# A nanobody against a Streptomyces helix-turn-helix regulator

A tryptophan on one of the target's helices is the landmark of this site, a broad aromatic ring among leucine, isoleucine and charged side chains. The target is a helix-turn-helix transcriptional regulator from Streptomyces, possibly just one domain of it, and the binder is a 118-residue nanobody. Every structure here, and every gain or loss in binding, is a computational estimate rather than a measurement.

Target sequence: MRTRPSPPPGLIYIGDTASGPGIASRLGITPGTVRKWRMKGRGPQTFKVGGRVVAREHAVAEYIAAQERA

Starting nanobody: EVQLVESGGGLVQAGGSLRLSCAASGSTSDVNVMRWYRQAPGKQRELVASIYRNGMTEYVDSVKGRFTISRDNAENTLYLQMNSLKPEDTAVYYCWDNRGSDTLRFYWGQGTQVTVSS

Numbering runs sequentially along each chain, without an antibody scheme. At the outset, the binder's CDR1 touches the target's loop at G28, CDR2 covers the stretch from D16 to R26, and CDR3 reaches L27, W37, R42 and the helix carrying Q67 and E68. Each trial makes replacements in the working design, the best so far, and is compared with it.

## CDR3 around the target's W37

Trial 1. With G100->D, the binder is predicted to hold the target less firmly. The CDR3 glycine only grazes the target's G28, and the variant has no reliable placement. So slight a contact explains little, though the loop may need glycine's backbone freedom.

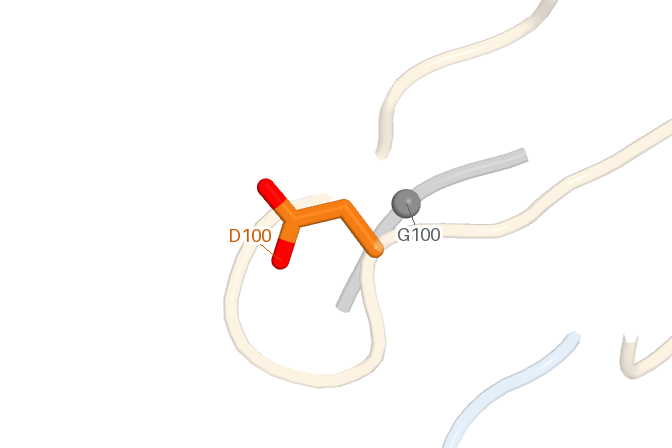
G100->D, with no target residue near enough to draw; in all close-ups the old side chain is gray, the new one orange and target residues blue. In every panel, a dashed line is a polar contact in that particular model; the description keeps to bonds found in a majority of the models.

Trial 2. When you put L104->W into the binder, predicted affinity falls. The CDR3 leucine rests against the target's W37. A second tryptophan could in principle stack there, but no trustworthy complex emerges, perhaps because the double ring is too bulky.

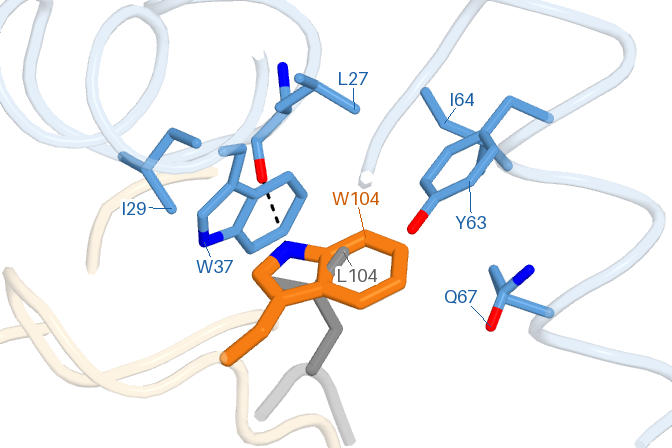
L104->W beside target L27, I29, W37, Y63, I64 and Q67.

Trial 3. By the model's reckoning, the variant with D102->Y and F106->H is a much weaker binder. In CDR3, D102 hydrogen-bonds through its backbone to the target's R42, while F106 lies on Q67 and E68. The pair removes a negative charge near an arginine and makes a nonpolar ring smaller and polar. With the binding mode uncertain, either could be responsible.

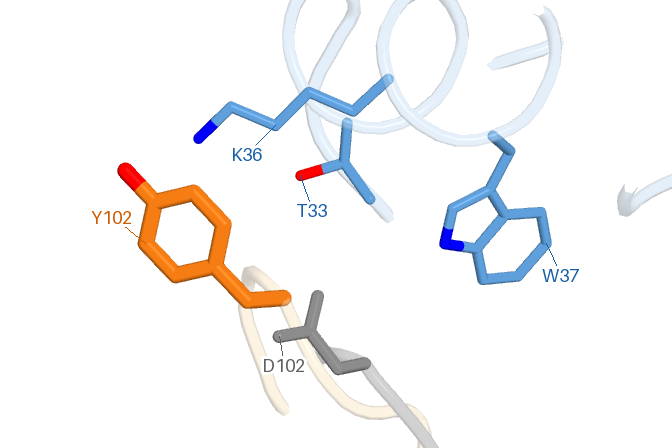
D102->Y near target T33, K36 and W37.

Trial 4. Once D102->T and F106->N go in together, binding is expected to decrease sharply. Again the model cannot settle on a pose. Threonine retains a backbone that could bond to R42, but it lacks the charge, and asparagine offers the target's helix no broad, flat face.

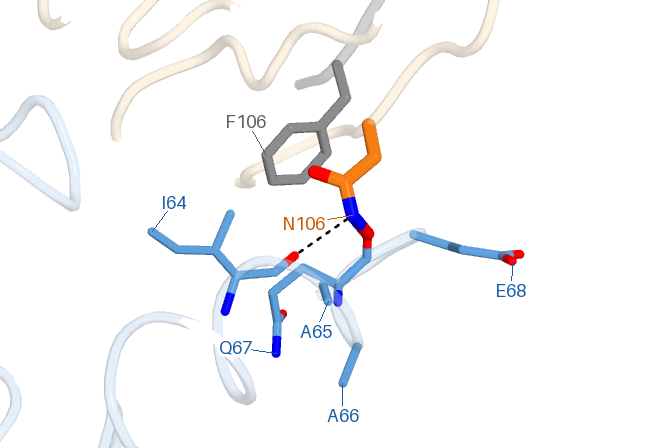
F106->N along the target's I64 to E68.

## CDR1, CDR2 and their pairings with CDR3

Trial 5. With Y52->R and L104->M, the modelled hold on the target is far looser. The CDR2 tyrosine lies across the target's P21, S25 and R26, so arginine would bring one positive charge up to another. Methionine, meanwhile, offers W37 a more flexible partner than leucine. Repulsion is plausible, but there is no dependable structure to show it.

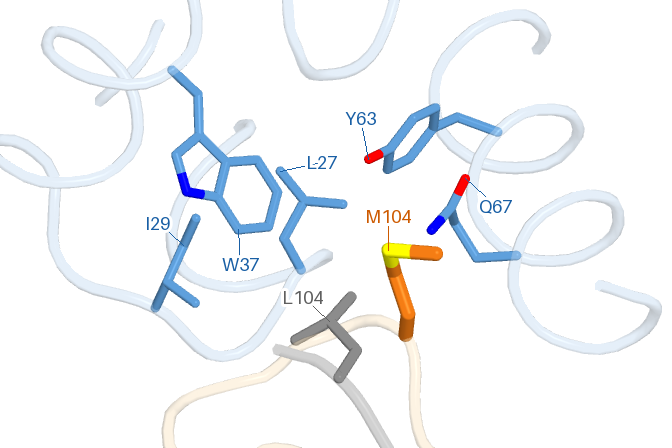
L104->M, overlaid on the earlier design's pose, with target L27, I29, W37, Y63 and Q67.

Trial 6. Put N32->D and Y52->R into the binder, and predicted affinity drops steeply. N32 in CDR1 touches the target's G28 and hydrogen-bonds to its backbone. Aspartate cannot donate a hydrogen bond as the amide can, and the tyrosine ring is gone as well. Where this variant would sit is unresolved.

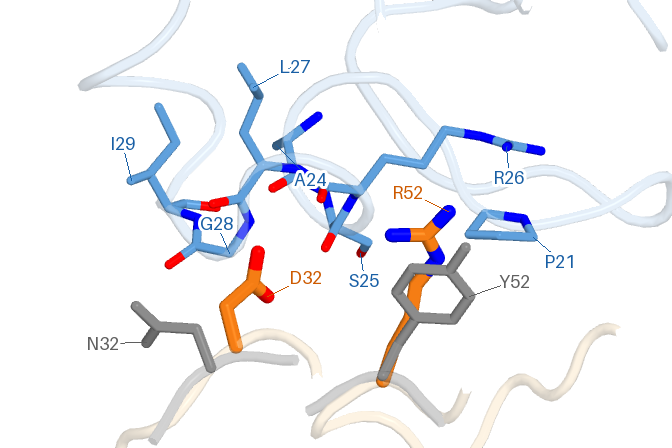
Y52->R and N32->D, overlaid on the earlier design's pose, with target P21 and A24 to I29.

Trial 7. The model rates the variant carrying N32->Q and F106->S a weaker binder and gives it no convincing pose. Glutamine keeps the amide but lengthens its tether, which may misplace it at the target's G28. Serine leaves little to cover Q67 and E68. The two effects cannot be separated.

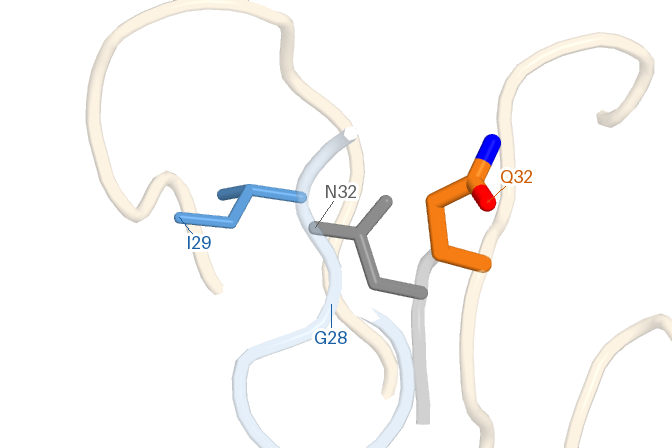
N32->Q beside target G28 and I29.

## CDR3 between the target's L27 and E68

Trial 8. With F106->Y alone, binding is expected to decrease. The only addition to the ring lying on the target's Q67 and E68 is a hydroxyl, yet the complex becomes uncertain. The ring's tip may have no room for it, or no partner to repay its loss of water.

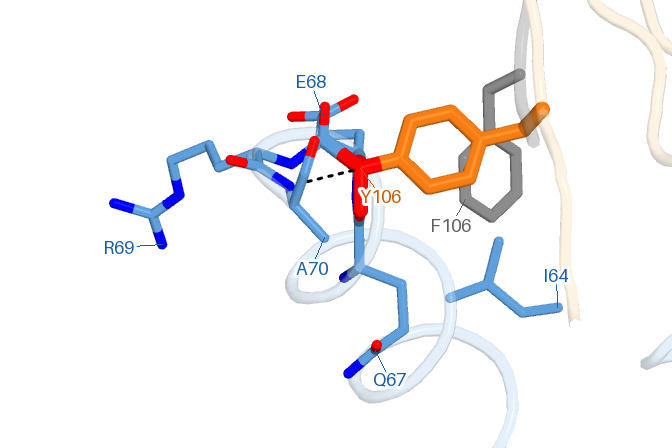
F106->Y beside target I64 and Q67 to A70.

Trial 9. With N98->Q, the binder is predicted to hold the target far more firmly. The CDR3 asparagine hydrogen-bonds to the backbone of the target's L27, while glutamine reaches the backbones of both R26 and L27. The extra methylene probably lets the amide meet the end of this helix, where backbone carbonyls typically lack partners.

The surroundings adjust too. The binder's D102 gains a salt bridge to R42, and its L104 trades W37 for Q67. Its N32 loses the bond to G28, and its W96 stops packing against E68. Q98 is carried into the working design, in which F106 touches the target's I64 as well as Q67 and E68.

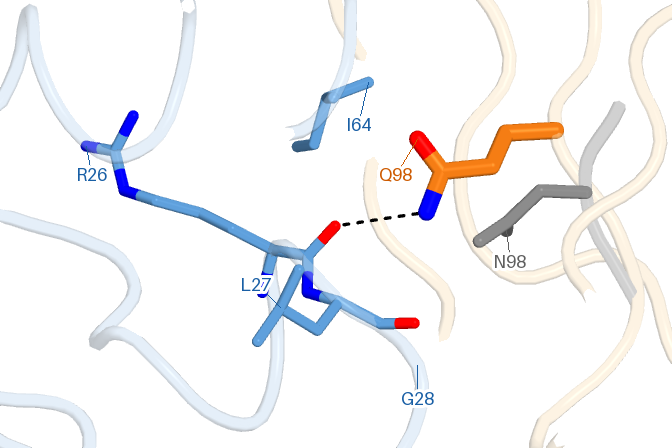
N98->Q with target R26, L27, G28 and I64.

Trial 10. When you introduce S101->Y and F106->T, predicted affinity falls a long way. The CDR3 serine only brushes the target's G28, I29 and W37. Tyrosine could crowd that spot, while threonine could leave the helix poorly covered, but the variant is not placed securely enough to tell.

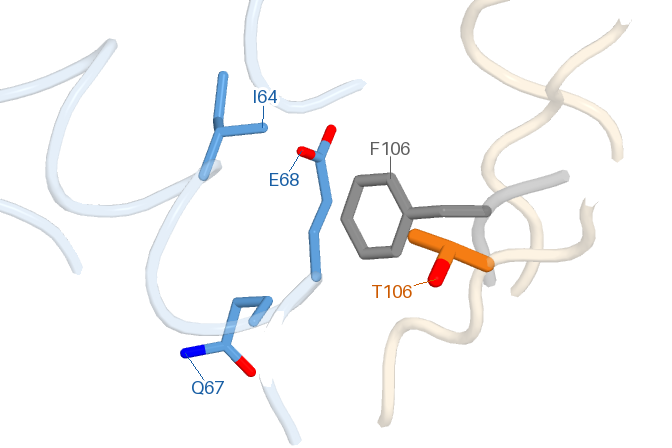
F106->T against target I64, Q67 and E68.

Trial 11. By the model's reckoning, F106->Y, now alongside Q98, makes a much weaker binder. No credible pose replaces the phenylalanine's fit against the target's I64, Q67 and E68. The same result in two backgrounds suggests that an aromatic ring is not enough, and that it should stay nonpolar.

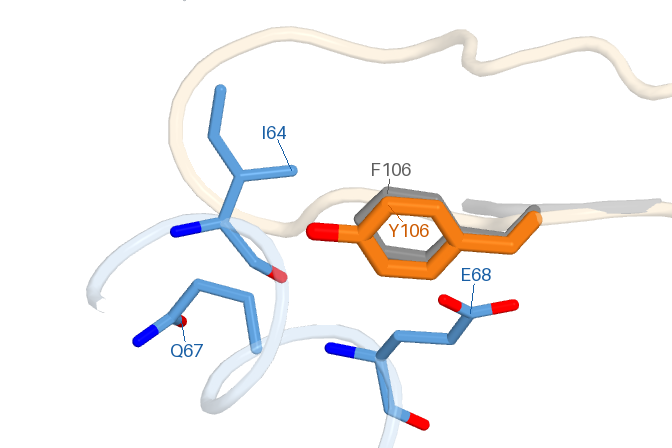
F106->Y, overlaid on the earlier design's pose, with target I64, Q67 and E68.

Trial 12. Once F106->Q is made, binding is expected to decline sharply, and the docking is again unclear. Glutamine might seem a natural partner for the target's Q67 and E68. However, both have hydrocarbon stems, and together with I64 these probably present a greasier surface than their names suggest.

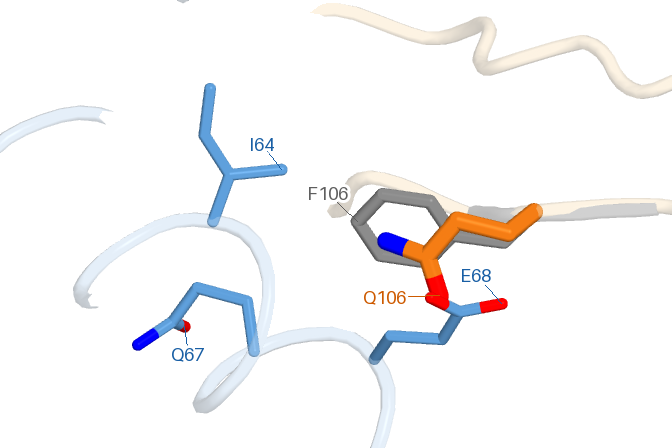
F106->Q, overlaid on the earlier design's pose, with target I64, Q67 and E68.

## The target's loops and neighbouring helices

Trial 13. With N54->Y and F106->G, the computed grip on the target is much weaker. N54 in CDR2 gives up the amide that hydrogen-bonds to the target's D16, and glycine removes the side chain at 106 altogether. Lacking a reliable complex, we learn little about tyrosine at 54 on its own.

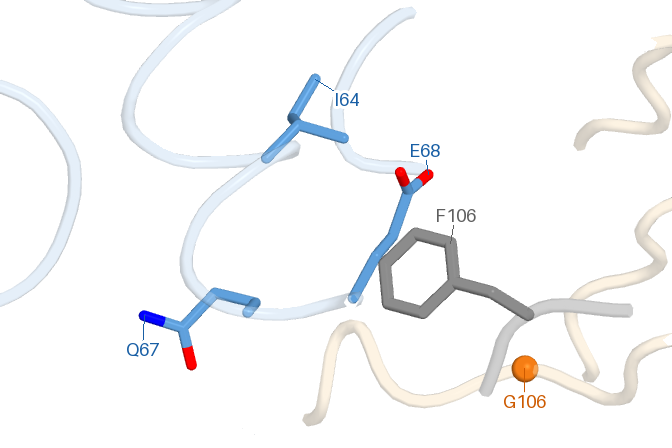
F106->G opposite target I64, Q67 and E68.

Trial 14. When you put V31->I and Q98->L into the binder, predicted affinity rises. V31 in CDR1 has no lasting contact, whereas the longer isoleucine reaches the target's G28 and I29. Leucine at 98 exchanges the backbone hydrogen bonds for packing against the target's L27 and I64.

Nearby, the binder's V33 now meets R26, W96 meets I64, and L104 returns to W37, while N32 leaves G28 and the D102 salt bridge is lost. Better burial of nonpolar surface probably outweighs the lost polar bonds, although neither replacement can be credited alone. Both join the working design.

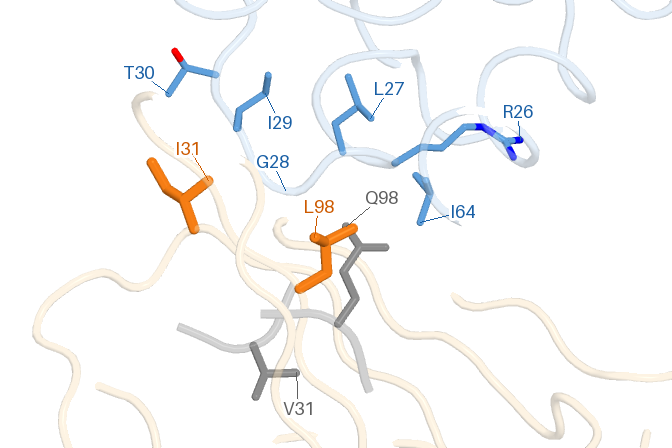
Q98->L and V31->I with the target's R26 to T30 and I64.

Trial 15. The model makes the variant with I31->T and F106->P a weaker binder. Threonine loses the isoleucine's contact with the target's G28 and I29, while proline, small but nonpolar, still lies on I64, Q67 and E68. The binder's V33 leaves R26, and W96 loses its hydrogen bond to E68.

There are compensations. The binder's N32 and R53 bond to the backbones of L27 and G28 respectively, N32 touches G28 again, and the binder's E58 no longer sits close to the like-charged target E57. These apparently fall short of covering the losses.

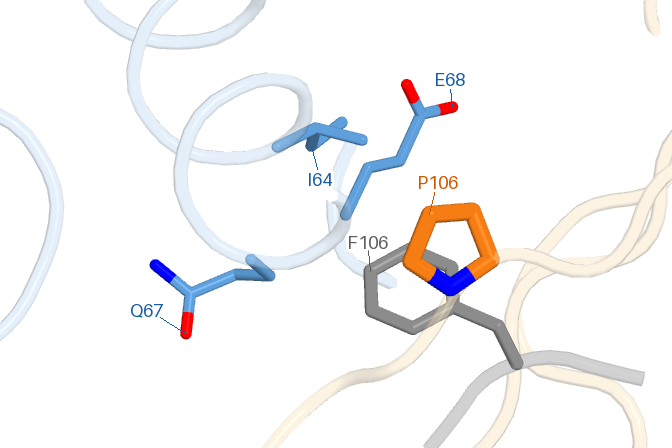
F106->P against target I64, Q67 and E68.

Trial 16. With I31->V and Y52->R together, binding is expected to decrease greatly, and no clear pose survives. Valine restores the shorter side chain that earlier made no lasting contact, and arginine again displaces the ring lying on the target's P21, S25 and R26. Y52->R is never tested alone, but a large predicted loss with each of its partners makes it the likely culprit.

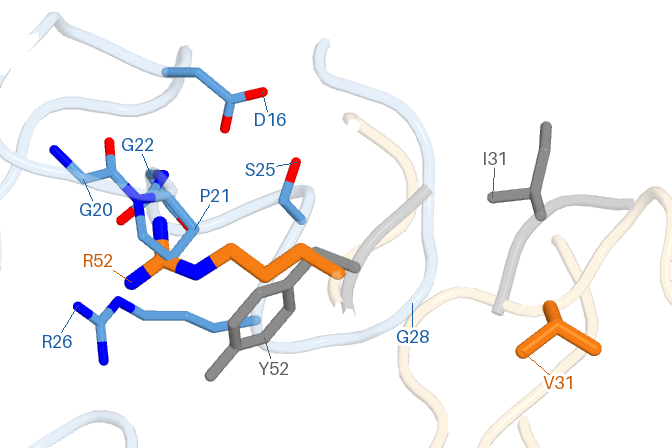
Y52->R and I31->V, overlaid on the earlier design's pose, with target D16, G20, P21, S25, R26 and G28.

Trial 17. With M34->L and N54->R, the binder is predicted to hold the target more firmly. Neither methionine nor leucine at 34 in CDR1 makes a steady target contact. At 54, the hydrogen bond to the target's D16 becomes a salt bridge, and the binder's I31 also picks up T30. Pairing opposite charges is the natural explanation, though an indirect contribution from L34 cannot be excluded. Both replacements are kept.

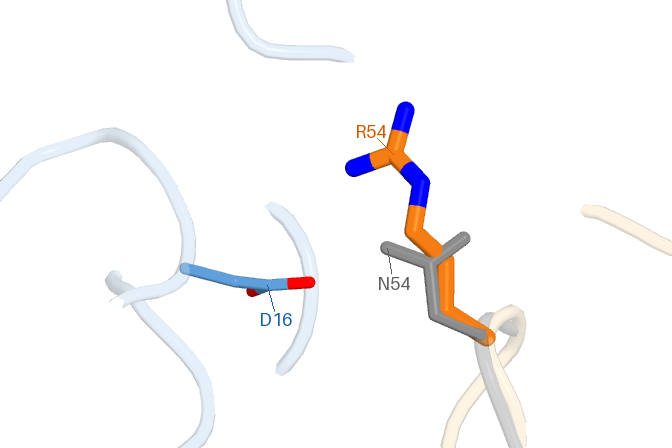
N54->R with target D16.

## The whole interface

That variant is the best design overall, with a confidently modelled interface and far stronger predicted binding than the start. It carries V31->I, M34->L, N54->R and N98->L, the last by way of glutamine.

Final nanobody: EVQLVESGGGLVQAGGSLRLSCAASGSTSDINVLRWYRQAPGKQRELVASIYRRGMTEYVDSVKGRFTISRDNAENTLYLQMNSLKPEDTAVYYCWDLRGSDTLRFYWGQGTQVTVSS

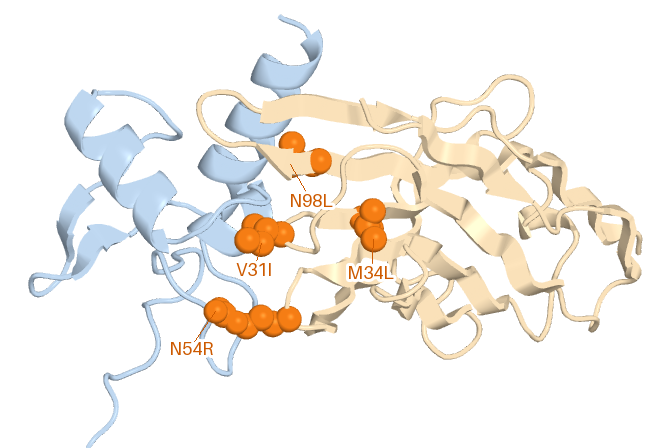
The final complex, with the target pale blue, the binder pale orange and side chains that differ from the start as orange spheres.

The predictions favor a nonpolar CDR3 surface, with the binder's L98 on the target's L27 and I64, L104 on W37, Y63 and Q67, and F106 on I64, Q67 and E68. The binder's W96 adds packing against I64, and both it and the framework's W108 hydrogen-bond to E68. The backbones of its S101 and D102 bond to W37 and R42 respectively.

In the other loops, they favor an aliphatic I31 reaching the target's I29 and T30, a tyrosine at 52 across P21, S25 and R26, and M56 over D16, G20 and P21. Charges are best matched to their opposites, the binder's R54 to the target's D16 and its E58 to R26.

They argue against aspartate at 100, tryptophan at 104 and, less directly, arginine at 52. Above all, they favor keeping phenylalanine at 106: every variant that replaces it is predicted to bind less well, even when the only change is one added hydroxyl.